Q: The target is the flagellar FliJ protein: MEKESLNTLAILEIQGHHLQWNESLNEMIHNLKLFEKQLSDISRKNNSLVTKKLIGHFQNRFFIQKTEINQLKNAIKKHELSIKRKKEISNDKVTIEDERYHNRMALQFKAQEIIFYKLKFDYADFVKEN

The starting nanobody is: QVQLVQSGGGLVQAGGSLRLSCAASVRIESIFLMGWYRQAPGKQRELVADIFSNGVTLYADSGKGRFTISRDNAKNTVYLQMNRLKPEDTAVYYCHALLPLGGLTQAWGQGTQVTVSS

Structure prediction before any mutation:
Amino acid sequence: MEKESLNTLAILEIQGHHLQWNESLNEMIHNLKLFEKQLSDISRKNNSLVTKKLIGHFQNRFFIQKTEINQLKNAIKKHELSIKRKKEISNDKVTIEDERYHNRMALQFKAQEIIFYKLKFDYADFVKEN
Amino acid sequence: QVQLVQSGGGLVQAGGSLRLSCAASVRIESIFLMGWYRQAPGKQRELVADIFSNGVTLYADSGKGRFTISRDNAKNTVYLQMNRLKPEDTAVYYCHALLPLGGLTQAWGQGTQVTVSS
């Protein structure tokens, strides 16, 4: 396989991951917005002191997660543009530094997934009791 | 890779009912989360309902009180019973699965069209 073909395959792989990560992060935000709306409806009920404290904790957790997700989306966008330029403008090759940075983003994305689904589970459990 | 095979769906009059099915290629008892999403043309895919491995469920507002998610472990299948269907429920419905949290593997079904005529 020629060097040009290997570089193209590396770029396409990275772009494929960016597409998958963006799609998943957008769905997480959509879920969090739904949960915020549901939590707002719950908060208008005549709640116990314990339930009111849990509402506050979930409100804070949702806000933090939306912020973290948006920050990761911005970082992915910047990297996506950098990789696109290497393909189009300079005909530069994907470097070891590019791959190392991409791998760090992959770890960040995986960590975000774990945090989000744990939060979703905790929230579902809270809603069941209220 | 987990395979999710969907069945059910189709055309129904407003006020009618449909049951969607999603069969998994692995034991659904070992799947952390299974659920249903839907996507209307030009819209973002949205949550409809989830069921966790411990049986806890979570519903989006749009189908609450009308839709029920359930499991049949013997048939390795998750169901979405949709009652009192409205034209607004028209969408492609997707089954979703999330395997053990530490390994975080997602699978999606092929999609099933649901069309509700007025």

A: All structures and binding effects here are model predictions, and experiments might show otherwise.

Q: With each chain numbered sequentially, binder F52 in CDR2 rests against target K120, F121 and A124. What does F52→W do?

A: It is strongly disfavored by the calculation. No reliable pose emerges, perhaps because the larger indole does not fit where the phenyl ring sits.

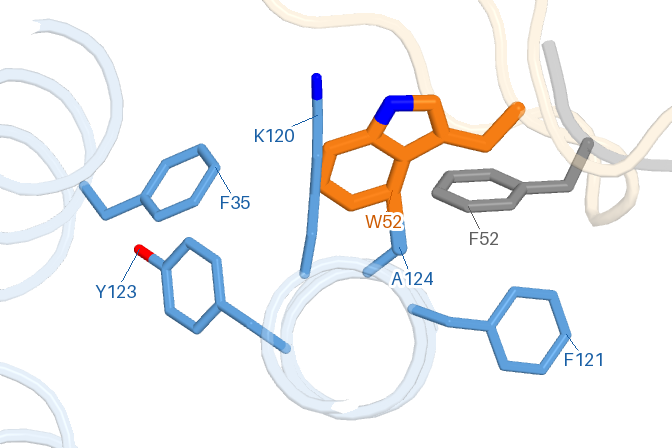
Binder F52→W near target K120, F121 and A124, with the old side chain gray, the new one orange and target residues blue. These views use one predicted model apiece and draw its polar contacts as dashes; a bond that most other predictions lack is treated as absent in the text.

Q: Binder D50, also in CDR2, forms a salt bridge with target K120. What about D50→L?

A: This is computed to be very unfavorable, and the binder's placement becomes uncertain. Leucine probably leaves the lysine's charge without a close partner.

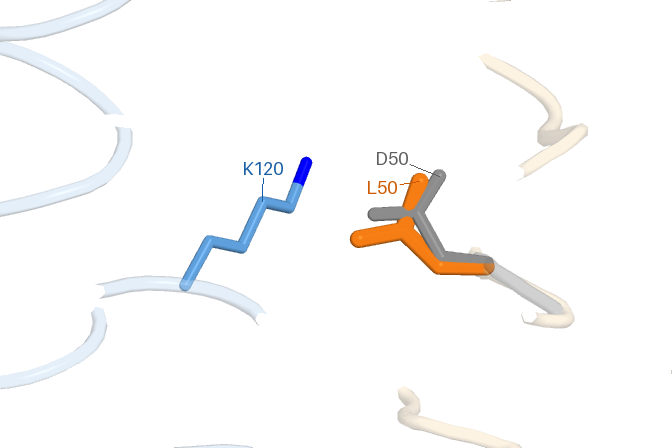
Binder D50→L, overlaid on the earlier pose, with target K120.

Q: In CDR3, binder Q106 hydrogen-bonds to target E113. How does Q106→H fare?

A: The calculation favors it, and it becomes the running best. Histidine keeps the hydrogen bond and also packs against target E113 and Y117, suggesting that its ring adds surface contact without sacrificing the polar one.

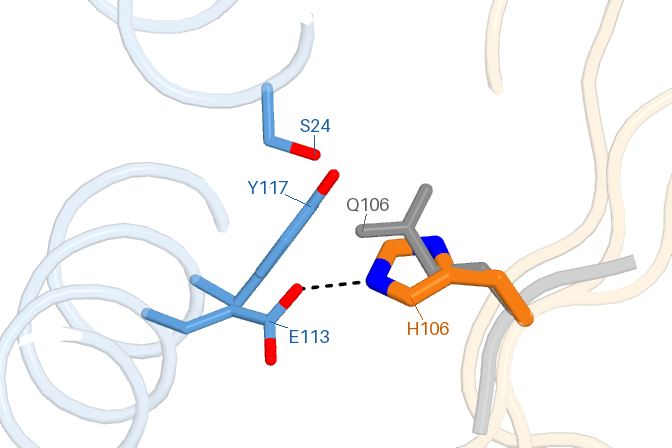
Binder Q106→H with target S24, E113 and Y117.

Q: Binder L104 in CDR3 now touches target E113, I114 and Y117. And L104→I?

A: It is computed to be neutral, so leucine stays. Isoleucine touches target E113 and I114 but misses Y117; either aliphatic shape seems adequate.

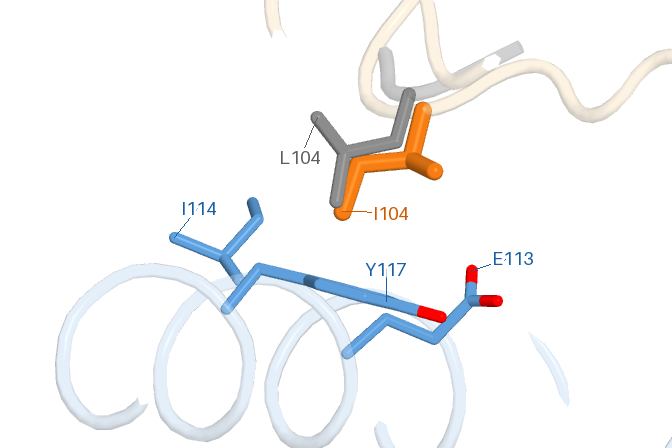
Binder L104→I with target E113, I114 and Y117.

Q: A variant combines binder F52→L and N54→E in CDR2 with H96→V and G102→R in CDR3. F52 covers target K120, F121 and A124, N54 meets target F121, H96 grazes target Y117, and G102 has no lasting contact. What happens?

A: The set is strongly disfavored by the calculation and yields no dependable pose. Losing the ring at binder position 52 is a plausible cause, but no substitution is isolated.

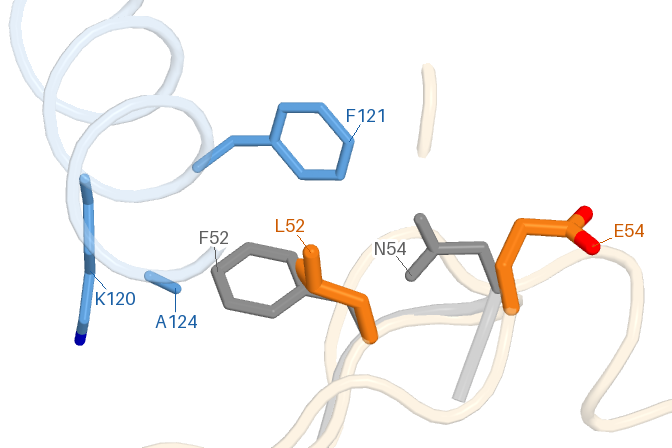
Binder F52→L and N54→E, overlaid on the earlier pose, with target K120, F121 and A124.

Q: Binder L99 in CDR3 has no persistent target contact. Does L99→Q matter?

A: The computed effect is neutral, and the running best stands. Glutamine finds no partner either, which likely explains the indifference.

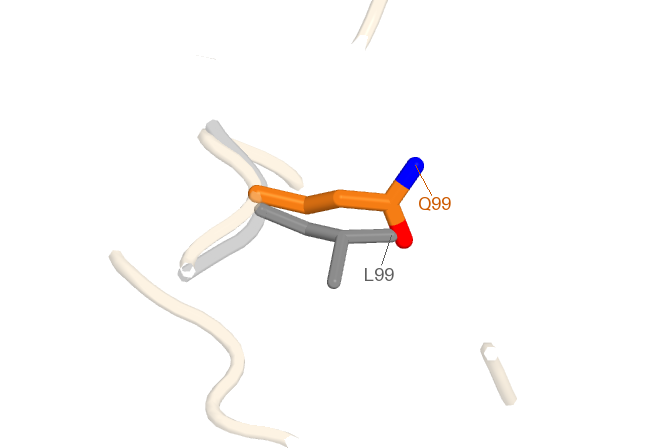
Binder L99→Q, with no target residue near enough to draw.

Q: What about binder L33→E in CDR1 with L98→V, P100→T and L104→P in CDR3? L33 and L98 lean on target Y117, L104 on target E113, I114 and Y117, and P100 has no regular partner.

A: Together they are computed to be neutral and are not kept. Binder E33 trades target Y117 for a salt bridge to K120. V98 retains its contact, P104 loses target Y117, and T100 stays unengaged. Elsewhere, binder Y37 hydrogen-bonds to target N31, while binder Q44 and H96 meet target N26 and Y117, respectively. Gains and losses may cancel.

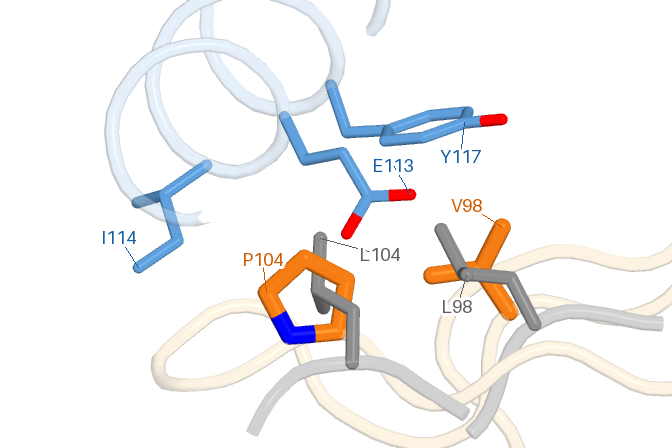
Binder L104→P and L98→V with target E113, I114 and Y117.

Q: Another variant joins binder F52→H to L98→I, G102→L and G103→E in CDR3. F52 lies on target K120, F121 and A124, L98 on target Y117, and neither glycine holds a contact. How does it do?

A: It is computed to be highly unfavorable, and the pose shifts. Binder H52, Y37 and L58 lose their contacts with target K120, though binder L33 gains one. Binder N54 leaves target F121 to hydrogen-bond with target D125 and the A124 backbone. I98 keeps its contact, L102 has none, and E103 only brushes target K110. The smaller, more polar histidine may unsettle the packing, but the other substitutions could contribute.

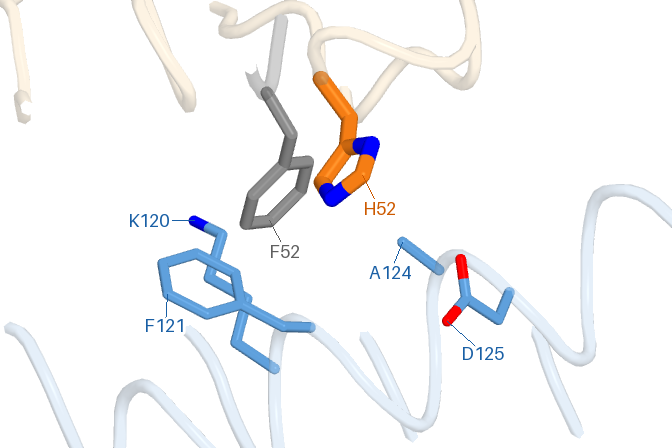
Binder F52→H with target K120, F121, A124 and D125.

Q: Consider binder L33→Q, L58→M, G103→T and H106→Y. L58 in CDR2 nestles among target F35, K120, Y123 and A124; L33 touches target Y117, H106 engages target E113 and Y117, and G103 is free. What is the result?

A: The calculation strongly disfavors the combination and cannot place it reliably. Disturbing both hydrophobic packing and the histidine's hydrogen bond may be too much, though the individual effects are unknown.

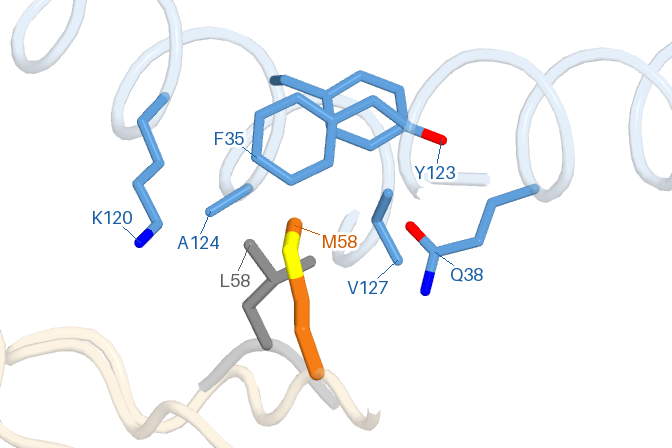
Binder L58→M with target F35, K120, Y123 and A124.

Q: Binder I28 in CDR1 makes no stable target contact. What does I28→V do?

A: It comes out neutral in the calculation and is dropped. Valine makes no contact either. Binder V56 loses touch with target K128, a change the local contacts do not explain.

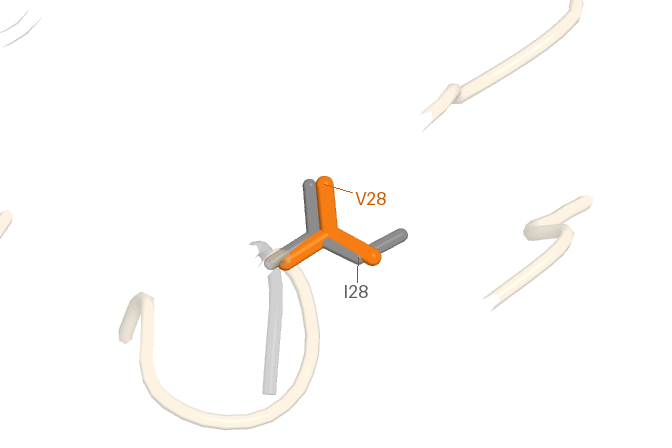
Binder I28→V, with no target residue in drawing range.

Q: How about binder V56→D in CDR2 with L98→V, L99→Q and L104→I? V56 touches target A124 and K128, L98 target Y117, and L104 target E113, I114 and Y117, while L99 is unengaged.

A: This variant is computed to be favorable, and all four substitutions enter the running best. Binder D56 forms a salt bridge with target K128, despite the like charge of target D125 nearby. V98 and I104 preserve their predecessors' contacts, and Q99 has none. Binder Y37 gains a hydrogen bond to target N31, while binder L47 and L58 gain packing with target F35 and V127, respectively. The salt bridge is a plausible contributor, since the other substitutions appear in neutral variants, but V56→D is not tested alone.

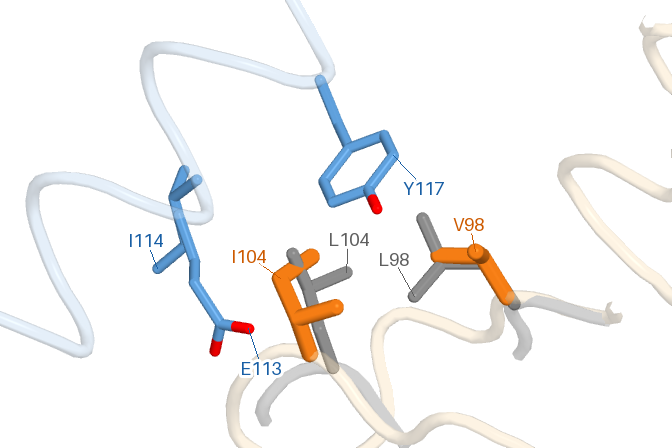
Binder L104→I and L98→V with target E113, I114 and Y117.

Q: Binder L58 now contacts target F35, K120, Y123, A124 and V127. And L58→I?

A: The calculation is indifferent, so leucine remains. Isoleucine misses target Y123 and V127, and binder L47 loses target F35. The remaining hydrophobic packing apparently suffices.

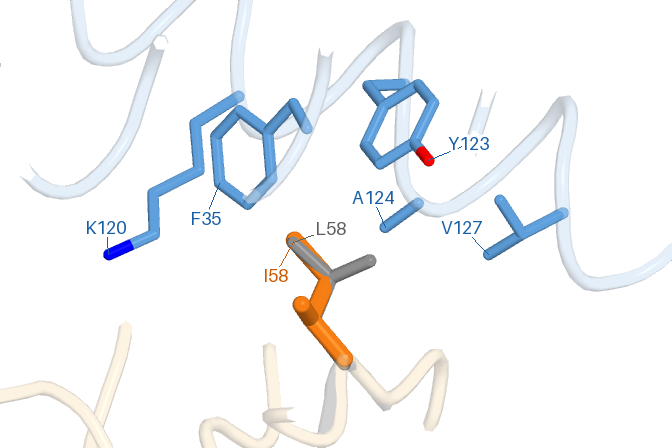
Binder L58→I with target F35, K120, Y123, A124 and V127.

Q: Binder D50 still pairs with target K120. What does D50→I give?

A: It is heavily disfavored by the calculation, with no trustworthy pose. As with leucine, the likely cost is replacing a charged partner with hydrocarbon.

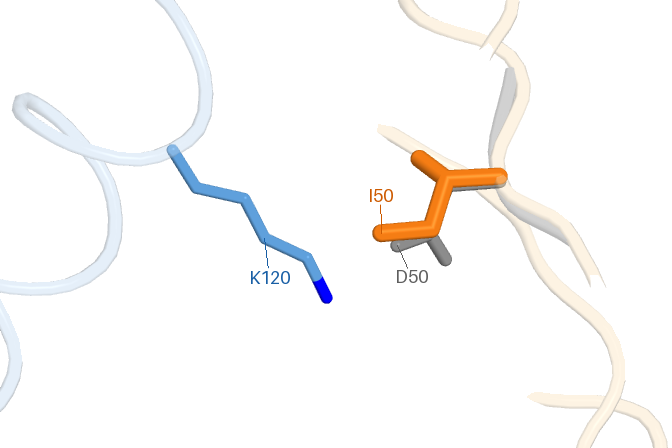
Binder D50→I, overlaid on the earlier pose, with target K120.

Q: Binder F32 in CDR1 lies against target F121. How does F32→Y compare?

A: It is computed to be neutral and is not adopted. Tyrosine keeps target F121, packs against target Y117 and hydrogen-bonds to its backbone. The cost of stripping water from the hydroxyl may offset those additions.

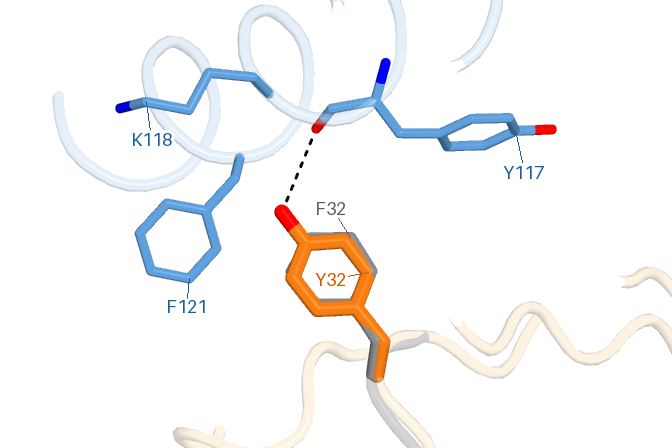
Binder F32→Y with target Y117, K118 and F121.

Q: Take binder F32→N, D50→N, F52→L and I104→L together. F32 touches target F121, D50 pairs with target K120, F52 covers both and target A124, and I104 meets target E113, I114 and Y117. What follows?

A: The variant is computed to be strongly unfavorable, with no well-defined pose. Removing the charge and both rings probably undermines the contacts around target K120 and F121, though the blame cannot be divided.

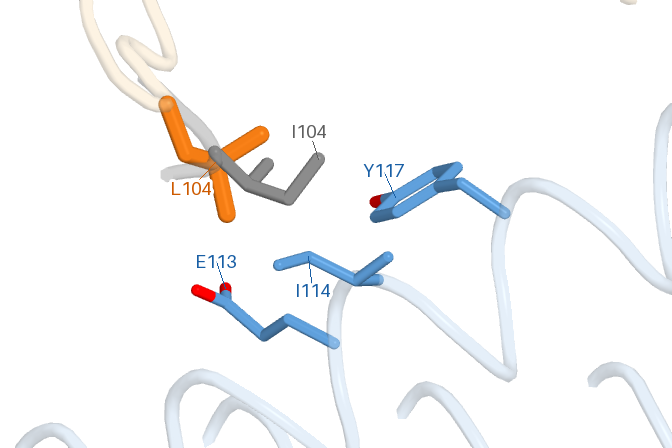
Binder I104→L, overlaid on the earlier pose, with target E113, I114 and Y117.

Q: Binder Y59 in CDR2 hydrogen-bonds through its backbone to target Q38. What about Y59→L?

A: The predicted effect is neutral, and tyrosine stays. Leucine keeps the bond, as expected for a main-chain interaction.

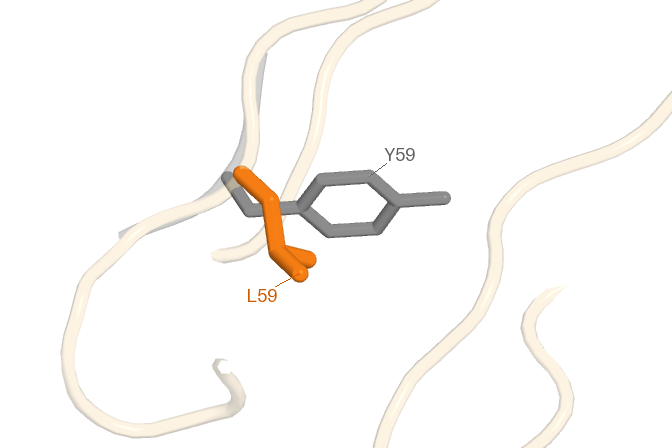
Binder Y59→L, with no target residue close enough to show.

Q: Which design is best overall?

A: It carries binder V56→D, L98→V, L99→Q, L104→I and Q106→H. The calculation strongly favors it over the start and predicts its interface with confidence.

Its sequence is: QVQLVQSGGGLVQAGGSLRLSCAASVRIESIFLMGWYRQAPGKQRELVADIFSNGDTLYADSGKGRFTISRDNAKNTVYLQMNRLKPEDTAVYYCHAVQPLGGITHAWGQGTQVTVSS

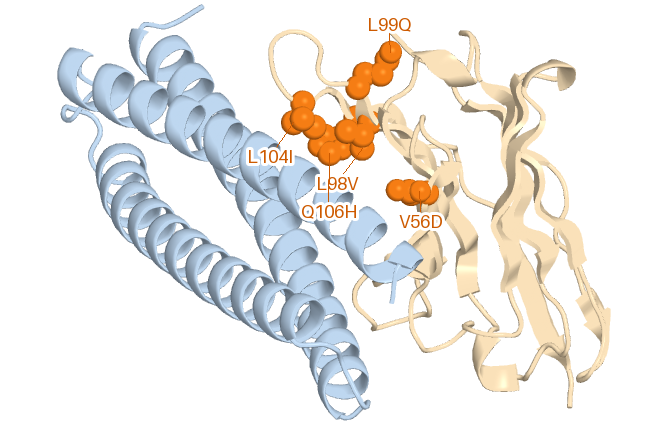
The whole final complex, with the target pale blue, the binder pale orange and side chains that differ from the start as orange spheres.

Q: What does this target want from a binder?

A: The predictions favor aspartate at binder position 50, paired with target K120, and phenylalanine at binder position 52, over target K120, F121 and A124. Around them, binder position 58 accepts leucine or isoleucine, and 32 accepts phenylalanine or tyrosine. Toward target E113, I114 and Y117, they favor histidine at binder position 106, with latitude among aliphatic residues at 98 and 104. An acid at binder position 56, facing target K128, may help.

They disfavor leucine or isoleucine at binder position 50 and tryptophan at 52, and every combination replacing F52 also fares badly. Substitutions at binder positions 28, 59 and 99, whose side chains make no lasting target contact, barely change predicted binding.